Student: The target is a glutaredoxin domain-containing protein from Brevibacillus: MAQTVIIYTQKTCGPCQEEKMWLSQQNVAFEDRDIRENDAYFQEAIGLGASMTPVTLIEKDSGDRIVIHGFDKEQLKKRWIFPDPTLFSYTST

The starting nanobody, numbered sequentially, is: QLQLVESGGGLVQAGGSMRLSCAASRNIDFSWVGWHRQAPGKQRELVAKIDNGIPDYADSVKGRFTISRDNTKNTVYLQMNSLKVEDTAVYYCAALYASTYRFYWGQGTQVTVSS

Folding the sequences together gives this model.
């Protein structure tokens, strides 16, 4: 299953650096979009409902989009490590 | 809790001038402050910013608009000169507070430039 991971960041954002380092350790490829260096990226983050950085956008080849606000390992693990179409079996327990 | 409140908008004739103010409810220690605008049916666009003390402007306003801040009043200003009908928009003040990495927005002030 192919997916694209985009992280919206700021140059001096500590949690952004932590997330990028953690994703690299998990061998997850991602694109870094610095919102202070490119106004179009800032506009994209606002359109995703961001009120802080980092914001992580996961786009599936299916067109499904998952938006995660802040550096949230539990959400990143849940969305990344559950590629099975029957993921909801975990949420019923 | 930080609040940003814009004021100074209204109706002005083309060629005129107007100064917008953005008052912060507490001491300003932002690494980034700026003004965006949104015209009807258009995307919100950056107009002017001060990023770590360095001002920058959209090409469409360069030479006509000036951003400034007065830390003693916790206020950011946008001086708009030589106004054009194309400048008609809702203007929003924004700030990024480095220690929380949060975006703070005002409610906006309407600027209408008549021919």
């Amino acid at each position: 299953m192919a997916q694209t991971v985009i992280i919206y960041t700021q140059k001096t954002c500590g949690p952004c650096q932590e997330e990028k380092m953690w994703l690299s350790q998990q061998n997850v490829a991602f694109e870094d979009r610095d919102i202070r260096e490119n106004d179009a990226y800032f506009q994209e983050a606002i359109g995703l409902g961001a009120s802080m950085t980092p914001v992580t956008l996961i786009e599936k080849d299916s067109g499904d989009r998952i938006v995660i606000h802040g550096f949230d390992k539990e959400q990143l693990k849940k969305r990344w490590i559950f590629p099975d179409p029957t993921l909801f079996s975990y949420t019923s327990t | 809790q930080l609040q940003l409140v814009e004021s100074g908008g209204g109706l002005v004739q083309a060629g005129g001038s107007m100064r917008l103010s953005c008052a912060a409810s507490r001491n300003i220690d932002f690494s980034w402050v700026g003004w965006h605008r949104q015209a009807p049916g258009k995307q919100r666009e950056l107009v002017a910013k001060i990023d770590n003390g360095i001002p920058d402007y959209a090409d469409s306003v360069k030479g006509r608009f000036t951003i400034s801040r007065d830390n003693t009043k916790n206020t950011v200003y946008l001086q708009m000169n030589s106004l054009k009908v194309e400048d008609t928009a809702v203007y929003y003040c924004a700030a990024l507070y480095a220690s929380t990495y949060r975006f703070y927005w005002g409610q906006g002030t309407q600027v209408t430039v008549s021919s």

All structures and binding effects here are computed, not measured.

How does the nanobody fare with Asp51→Glu + Arg102→Gly?

Tutor: It ranks worse than the start, which remains our baseline. Asp51 in CDR2 forms a salt bridge with target Arg36, and Arg102 in CDR3 rests against target Met52. Glutamate keeps the charge but lengthens the reach, while glycine removes a side chain and can loosen a loop. The variant has no reliable pose, and either swap could be responsible.

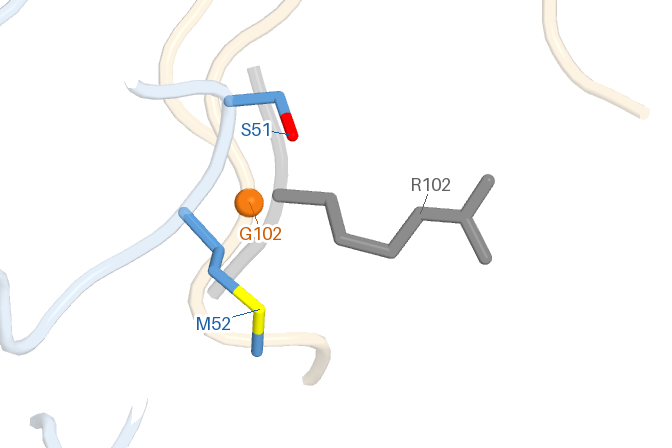
Arg102→Gly beside target Ser51 and Met52, with the old side chain gray, the new residue orange and the target's residues blue. The close-ups each come from a single predicted structure, whose polar contacts are dashed; only those that persist from model to model count as bonds in the text.

Student: What about Phe103→Val?

Tutor: That scores below the baseline. Phe103 in CDR3 nestles among target Ile35, Phe42 and Ala50 through Thr53, sharing a backbone hydrogen bond with Ser51. Valine is also hydrophobic but probably too small to fill that space, and the predicted complex becomes uncertain.

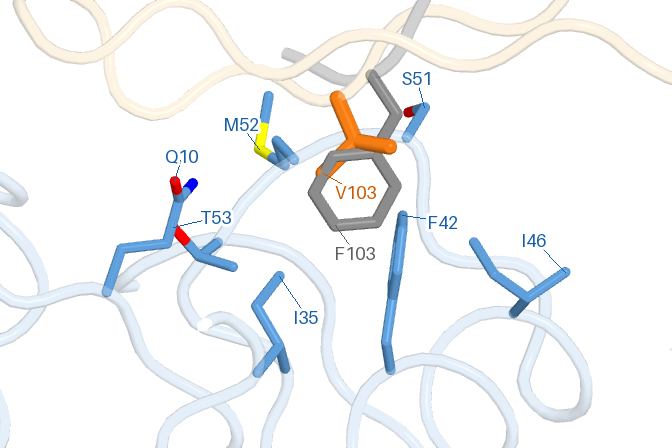
Phe103→Val among target Ile35, Phe42, Ser51 and Met52.

Student: And Ser31→Asp + Asn52→Leu?

Tutor: The ranking is about the same, so neither is kept. Binder position 31 in CDR1 trades hydrogen bonds with target Arg36 for a salt bridge, perhaps an even exchange. Position 52 in CDR2 only grazes that arginine, before and after.

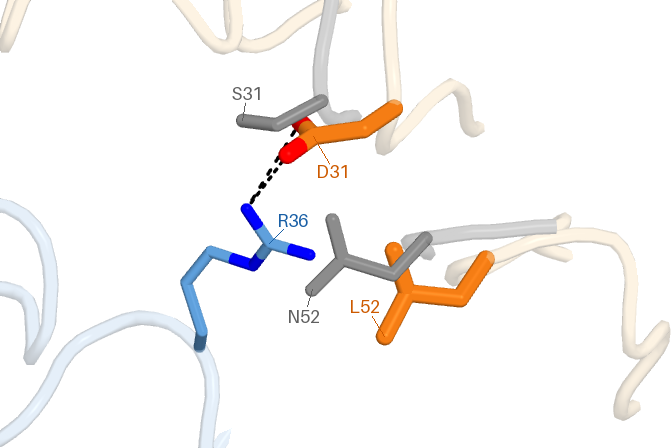
Ser31→Asp + Asn52→Leu near target Arg36.

Student: What does Asp51→His + Arg102→Gly do?

Tutor: It is computed to be unfavorable, with no dependable pose. Histidine lacks the negative charge that pairs with target Arg36, and glycine again removes the side chain lying on target Met52. Their effects can't be separated.

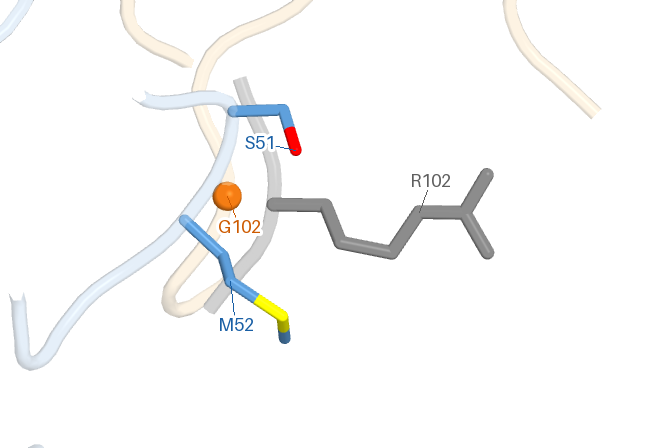
Arg102→Gly next to target Ser51 and Met52.

Student: How does Tyr101→Gln compare?

Tutor: It comes out roughly level, and tyrosine stays. In CDR3, Tyr101 touches target Thr12, Cys13 and Pro15 and hydrogen-bonds to the backbone of Thr12 and Gly14. Glutamine loses those bonds but lies against target Pro15 and Thr53, keeping the backbone-to-backbone bond with Thr53. The ring seems dispensable in this setting.

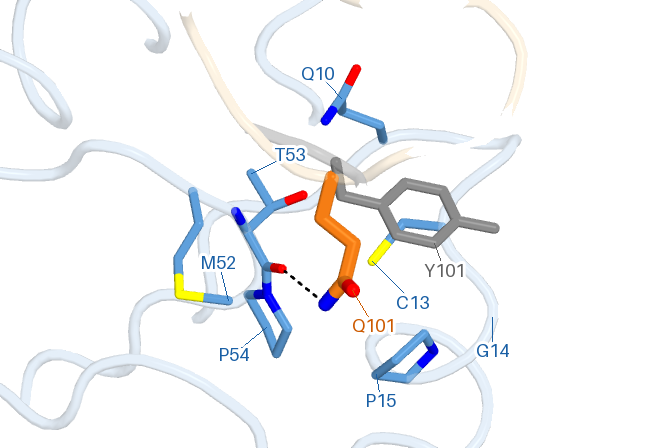
Tyr101→Gln with target Cys13, Gly14, Pro15 and Thr53.

Student: What happens with Ser31→Tyr + Arg102→Gly?

Tutor: This variant ranks worse and can't be placed with confidence. Tyrosine may be too bulky where serine bonds to target Arg36. However, every variant carrying Gly102 has fallen behind, so losing the contact with target Met52 is also a suspect.

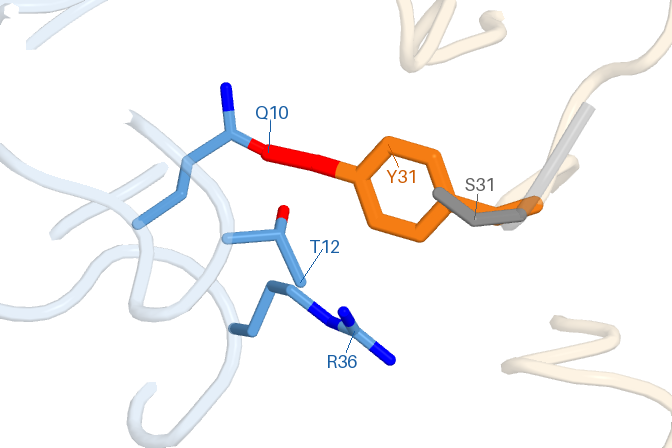
Ser31→Tyr near target Gln10, Thr12 and Arg36.

Student: And Ser31→Asp alone?

Tutor: It scores about even, leaving the baseline unchanged. A salt bridge again replaces the hydrogen bonds to target Arg36. Charged groups must shed water to pair up, which may offset their attraction.

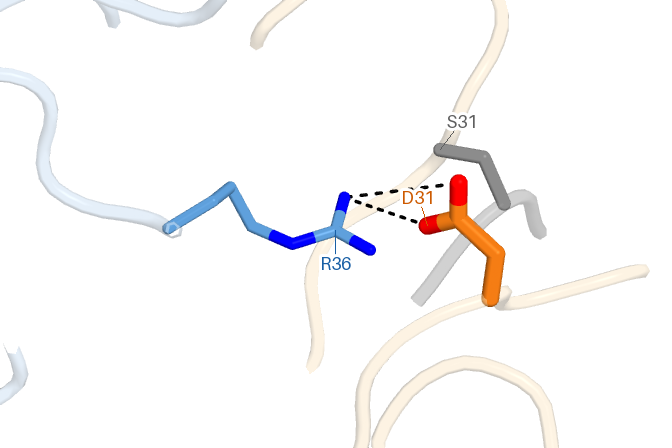
Ser31→Asp facing target Arg36.

Student: What about Asn52→Leu + Tyr97→Asp?

Tutor: That ranks better and becomes the baseline. Local contacts don't explain it: binder position 52 still just brushes target Arg36, and position 97 in CDR3 has no lasting contact either way. Elsewhere, framework His36 gains hydrogen bonds to target Asp39 and Gln43, and the binder's Tyr101 backbone gains one to target Gln10. The nanobody may be settling slightly differently.

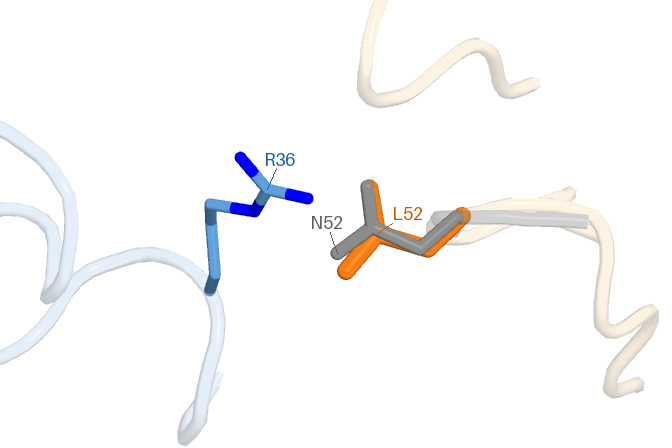
Asn52→Leu beside target Arg36.

Student: How does Lys49→Tyr + Asp51→Gln fare?

Tutor: It scores far below the new baseline, without a trustworthy pose. Neutral glutamine cannot reproduce Asp51's salt bridge to target Arg36. Lys49 in CDR2 only skims that arginine, but a tyrosine might crowd it. The lost charge is a plausible cause, though unproven.

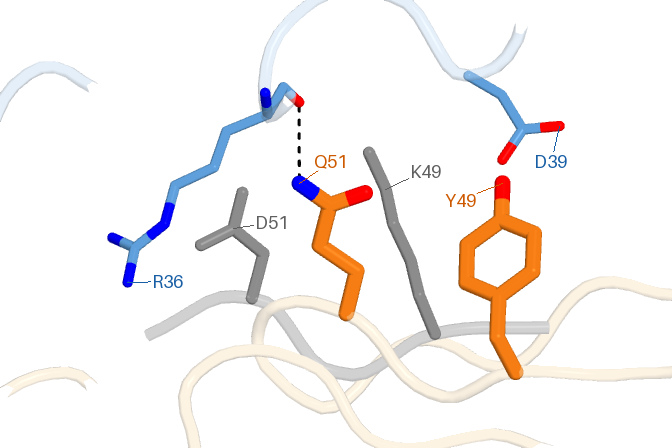
Lys49→Tyr + Asp51→Gln near target Arg36 and Asp39.

Student: And Thr100→Met + Phe103→His?

Tutor: The pair ranks far worse, and its placement is uncertain. Binder Thr100 has no steady partner, whereas Phe103 now meets target Ile46 as well as Ile35, Phe42 and Met52. Histidine's smaller, polar ring probably suits this greasy patch poorly, consistent with the valine result.

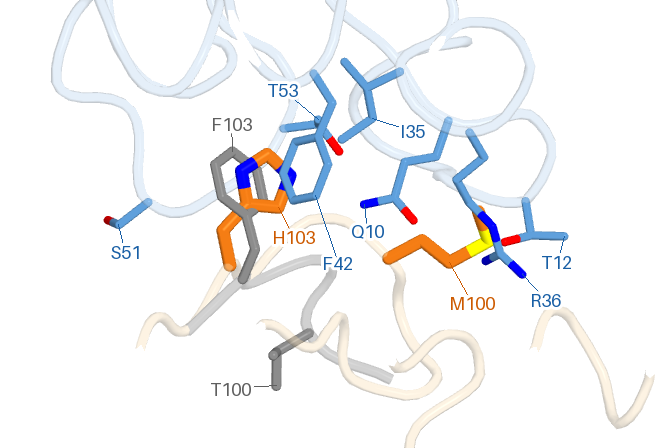
Thr100→Met + Phe103→His laid onto the baseline's pose, near target Thr12, Ile35, Phe42 and Ser51.

Student: What does Leu96→Phe do?

Tutor: It is computed to be favorable and is carried forward. Leu96 in CDR3 contacts target Gln10, Arg36 and Phe42. Phenylalanine retains them all and also reaches Ile35, so the larger ring appears to fill the space more completely.

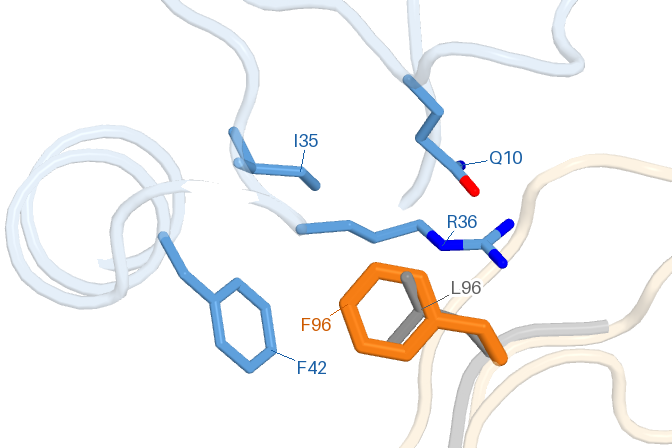
Leu96→Phe among target Gln10, Ile35, Arg36 and Phe42.

Student: How about Ser31→Trp + Tyr101→Ile?

Tutor: That falls far below the baseline, with no convincing pose. Tryptophan puts a large ring where serine hydrogen-bonds to target Arg36. Isoleucine branches close to the main chain and might disturb Tyr101's backbone bonds to target Gln10 and Thr53. Either could account for the drop.

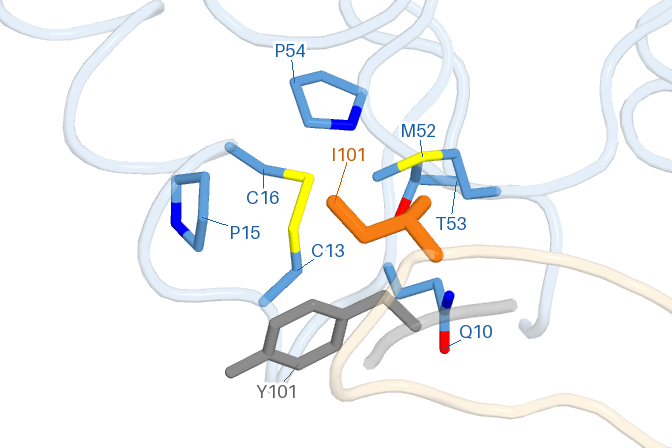
Tyr101→Ile laid onto the baseline's pose, beside target Gln10, Cys13, Pro15 and Thr53.

Student: And Tyr101→Arg?

Tutor: It ranks far worse. Tyrosine lies against target Cys13 and Pro15, while the arginine variant has no reliable placement. Since glutamine is tolerated on the starting design, arginine's charge or length is a likelier problem than the missing ring, although the baselines differ.

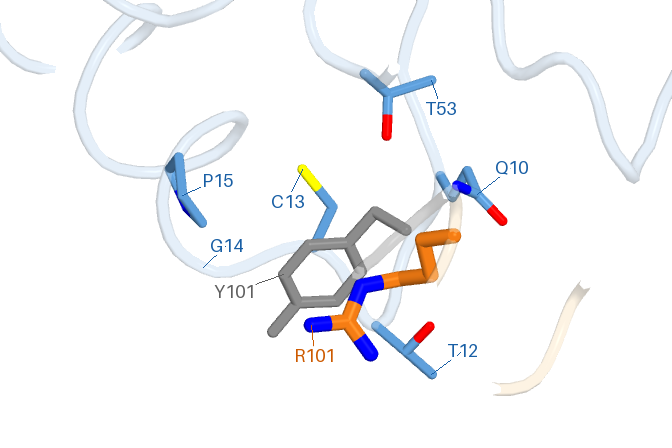
Tyr101→Arg near target Gln10, Cys13, Pro15 and Thr53.

Student: What comes of Ile28→Val + Ser31→Asp?

Tutor: This scores above the baseline, and both swaps are kept. Asp31 replaces a hydrogen bond to target Arg36 with a salt bridge, while position 28 in CDR1 makes no stable contact as either residue. Asp31 alone makes little difference to the starting design, so the gain could reflect Val28, the intervening swaps helping Asp31, or both.

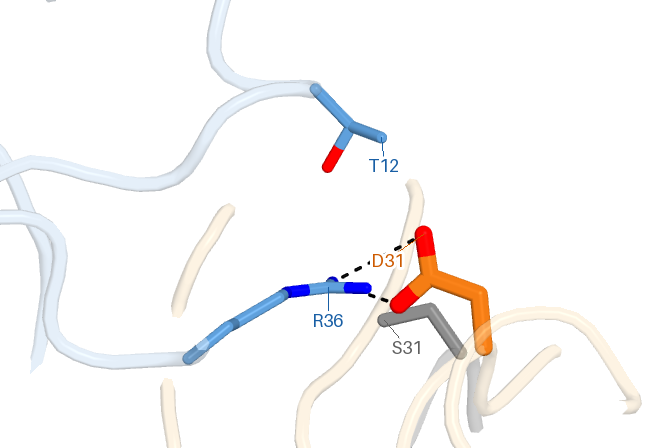
Ser31→Asp with target Thr12 and Arg36.

Student: How does Asp51→Gly + Phe96→Val compare?

Tutor: It is computed to be strongly unfavorable, leaving the pose unresolved. Binder Asp51 now bridges to target Lys11 as well as Arg36, and glycine can do neither. Valine probably also leaves a gap where Phe96 meets target Ile35 and Phe42.

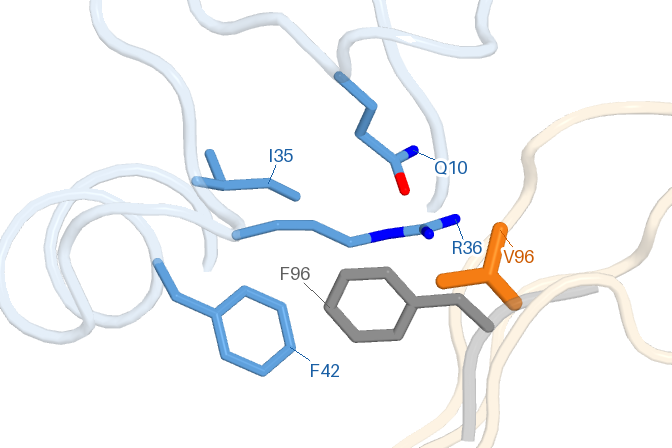
Phe96→Val among target Gln10, Ile35, Arg36 and Phe42.

Student: And Phe96→Thr + Arg102→Thr?

Tutor: The variant ranks worse. Thr96 loses target Ile35 and Phe42 and hardly reaches Gln10 and Arg36, while Thr102 only brushes target Ser51 and Met52. Binder Asp31 gains a hydrogen bond to target Thr12, and binder Trp32 picks up target Phe42, but these apparently don't repay the lost packing.

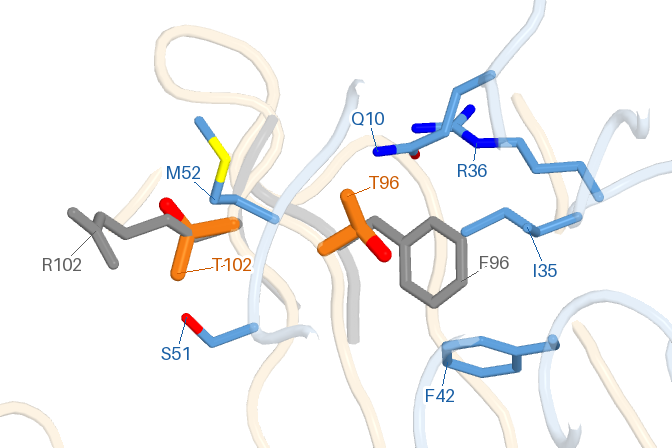
Phe96→Thr + Arg102→Thr near target Ile35, Arg36, Phe42 and Met52.

Student: What about Asp31→Lys + Arg102→Gln?

Tutor: It scores far below the baseline and yields no credible pose. Lysine puts a positive charge where aspartate pairs with target Arg36, so repulsion is likely. Glutamine may also cover target Met52 less well than arginine does.

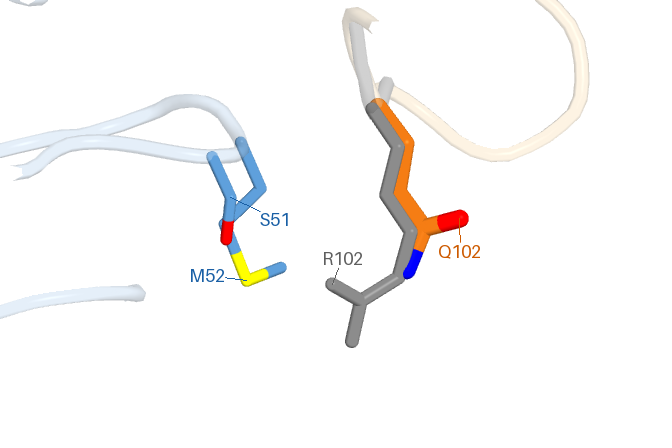
Arg102→Gln beside target Ser51 and Met52.

Student: Which design ranks highest overall?

Tutor: The one carrying Ile28→Val + Ser31→Asp + Asn52→Leu + Leu96→Phe + Tyr97→Asp. It ranks far better than the start, and its interface is confidently predicted. Its sequence is: QLQLVESGGGLVQAGGSMRLSCAASRNVDFDWVGWHRQAPGKQRELVAKIDLGIPDYADSVKGRFTISRDNTKNTVYLQMNSLKVEDTAVYYCAAFDASTYRFYWGQGTQVTVSS

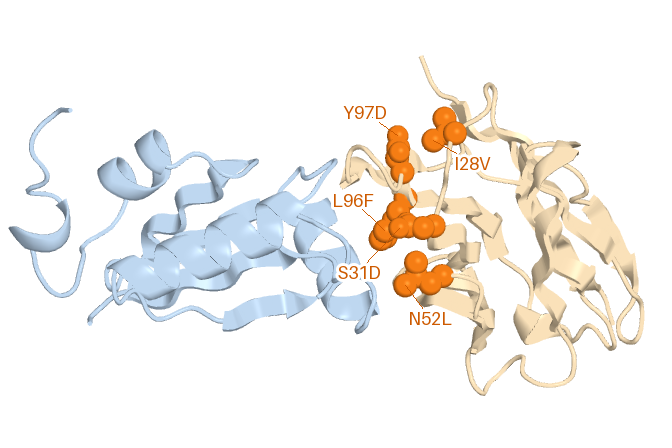
The whole final complex, with the target pale blue, the binder pale orange and side chains that differ from the start as orange spheres.

Student: So what does this target want from a binder?

Tutor: The predictions favor acidic side chains around target Arg36, supplied by binder Asp31 and Asp51, with the latter also reaching target Lys11. They favor large hydrophobic rings at binder positions 96 and 103, over target Ile35 and Phe42. The backbones of binder Tyr101 and Phe103 pair with target Thr53 and Ser51, and the long binder Arg102 lies on target Met52. The framework contributes too, with His36 bonding to target Asp39 and Gln43, and Trp105 covering target Phe42 and Ile46.

For predicted affinity, avoid small or polar residues at binder positions 96 and 103, and arginine at 101. Removing the acid at 51, shortening 102, and putting bulk or positive charge at 31 also look unfavorable, though those warnings, like the one for 96, rest on paired swaps.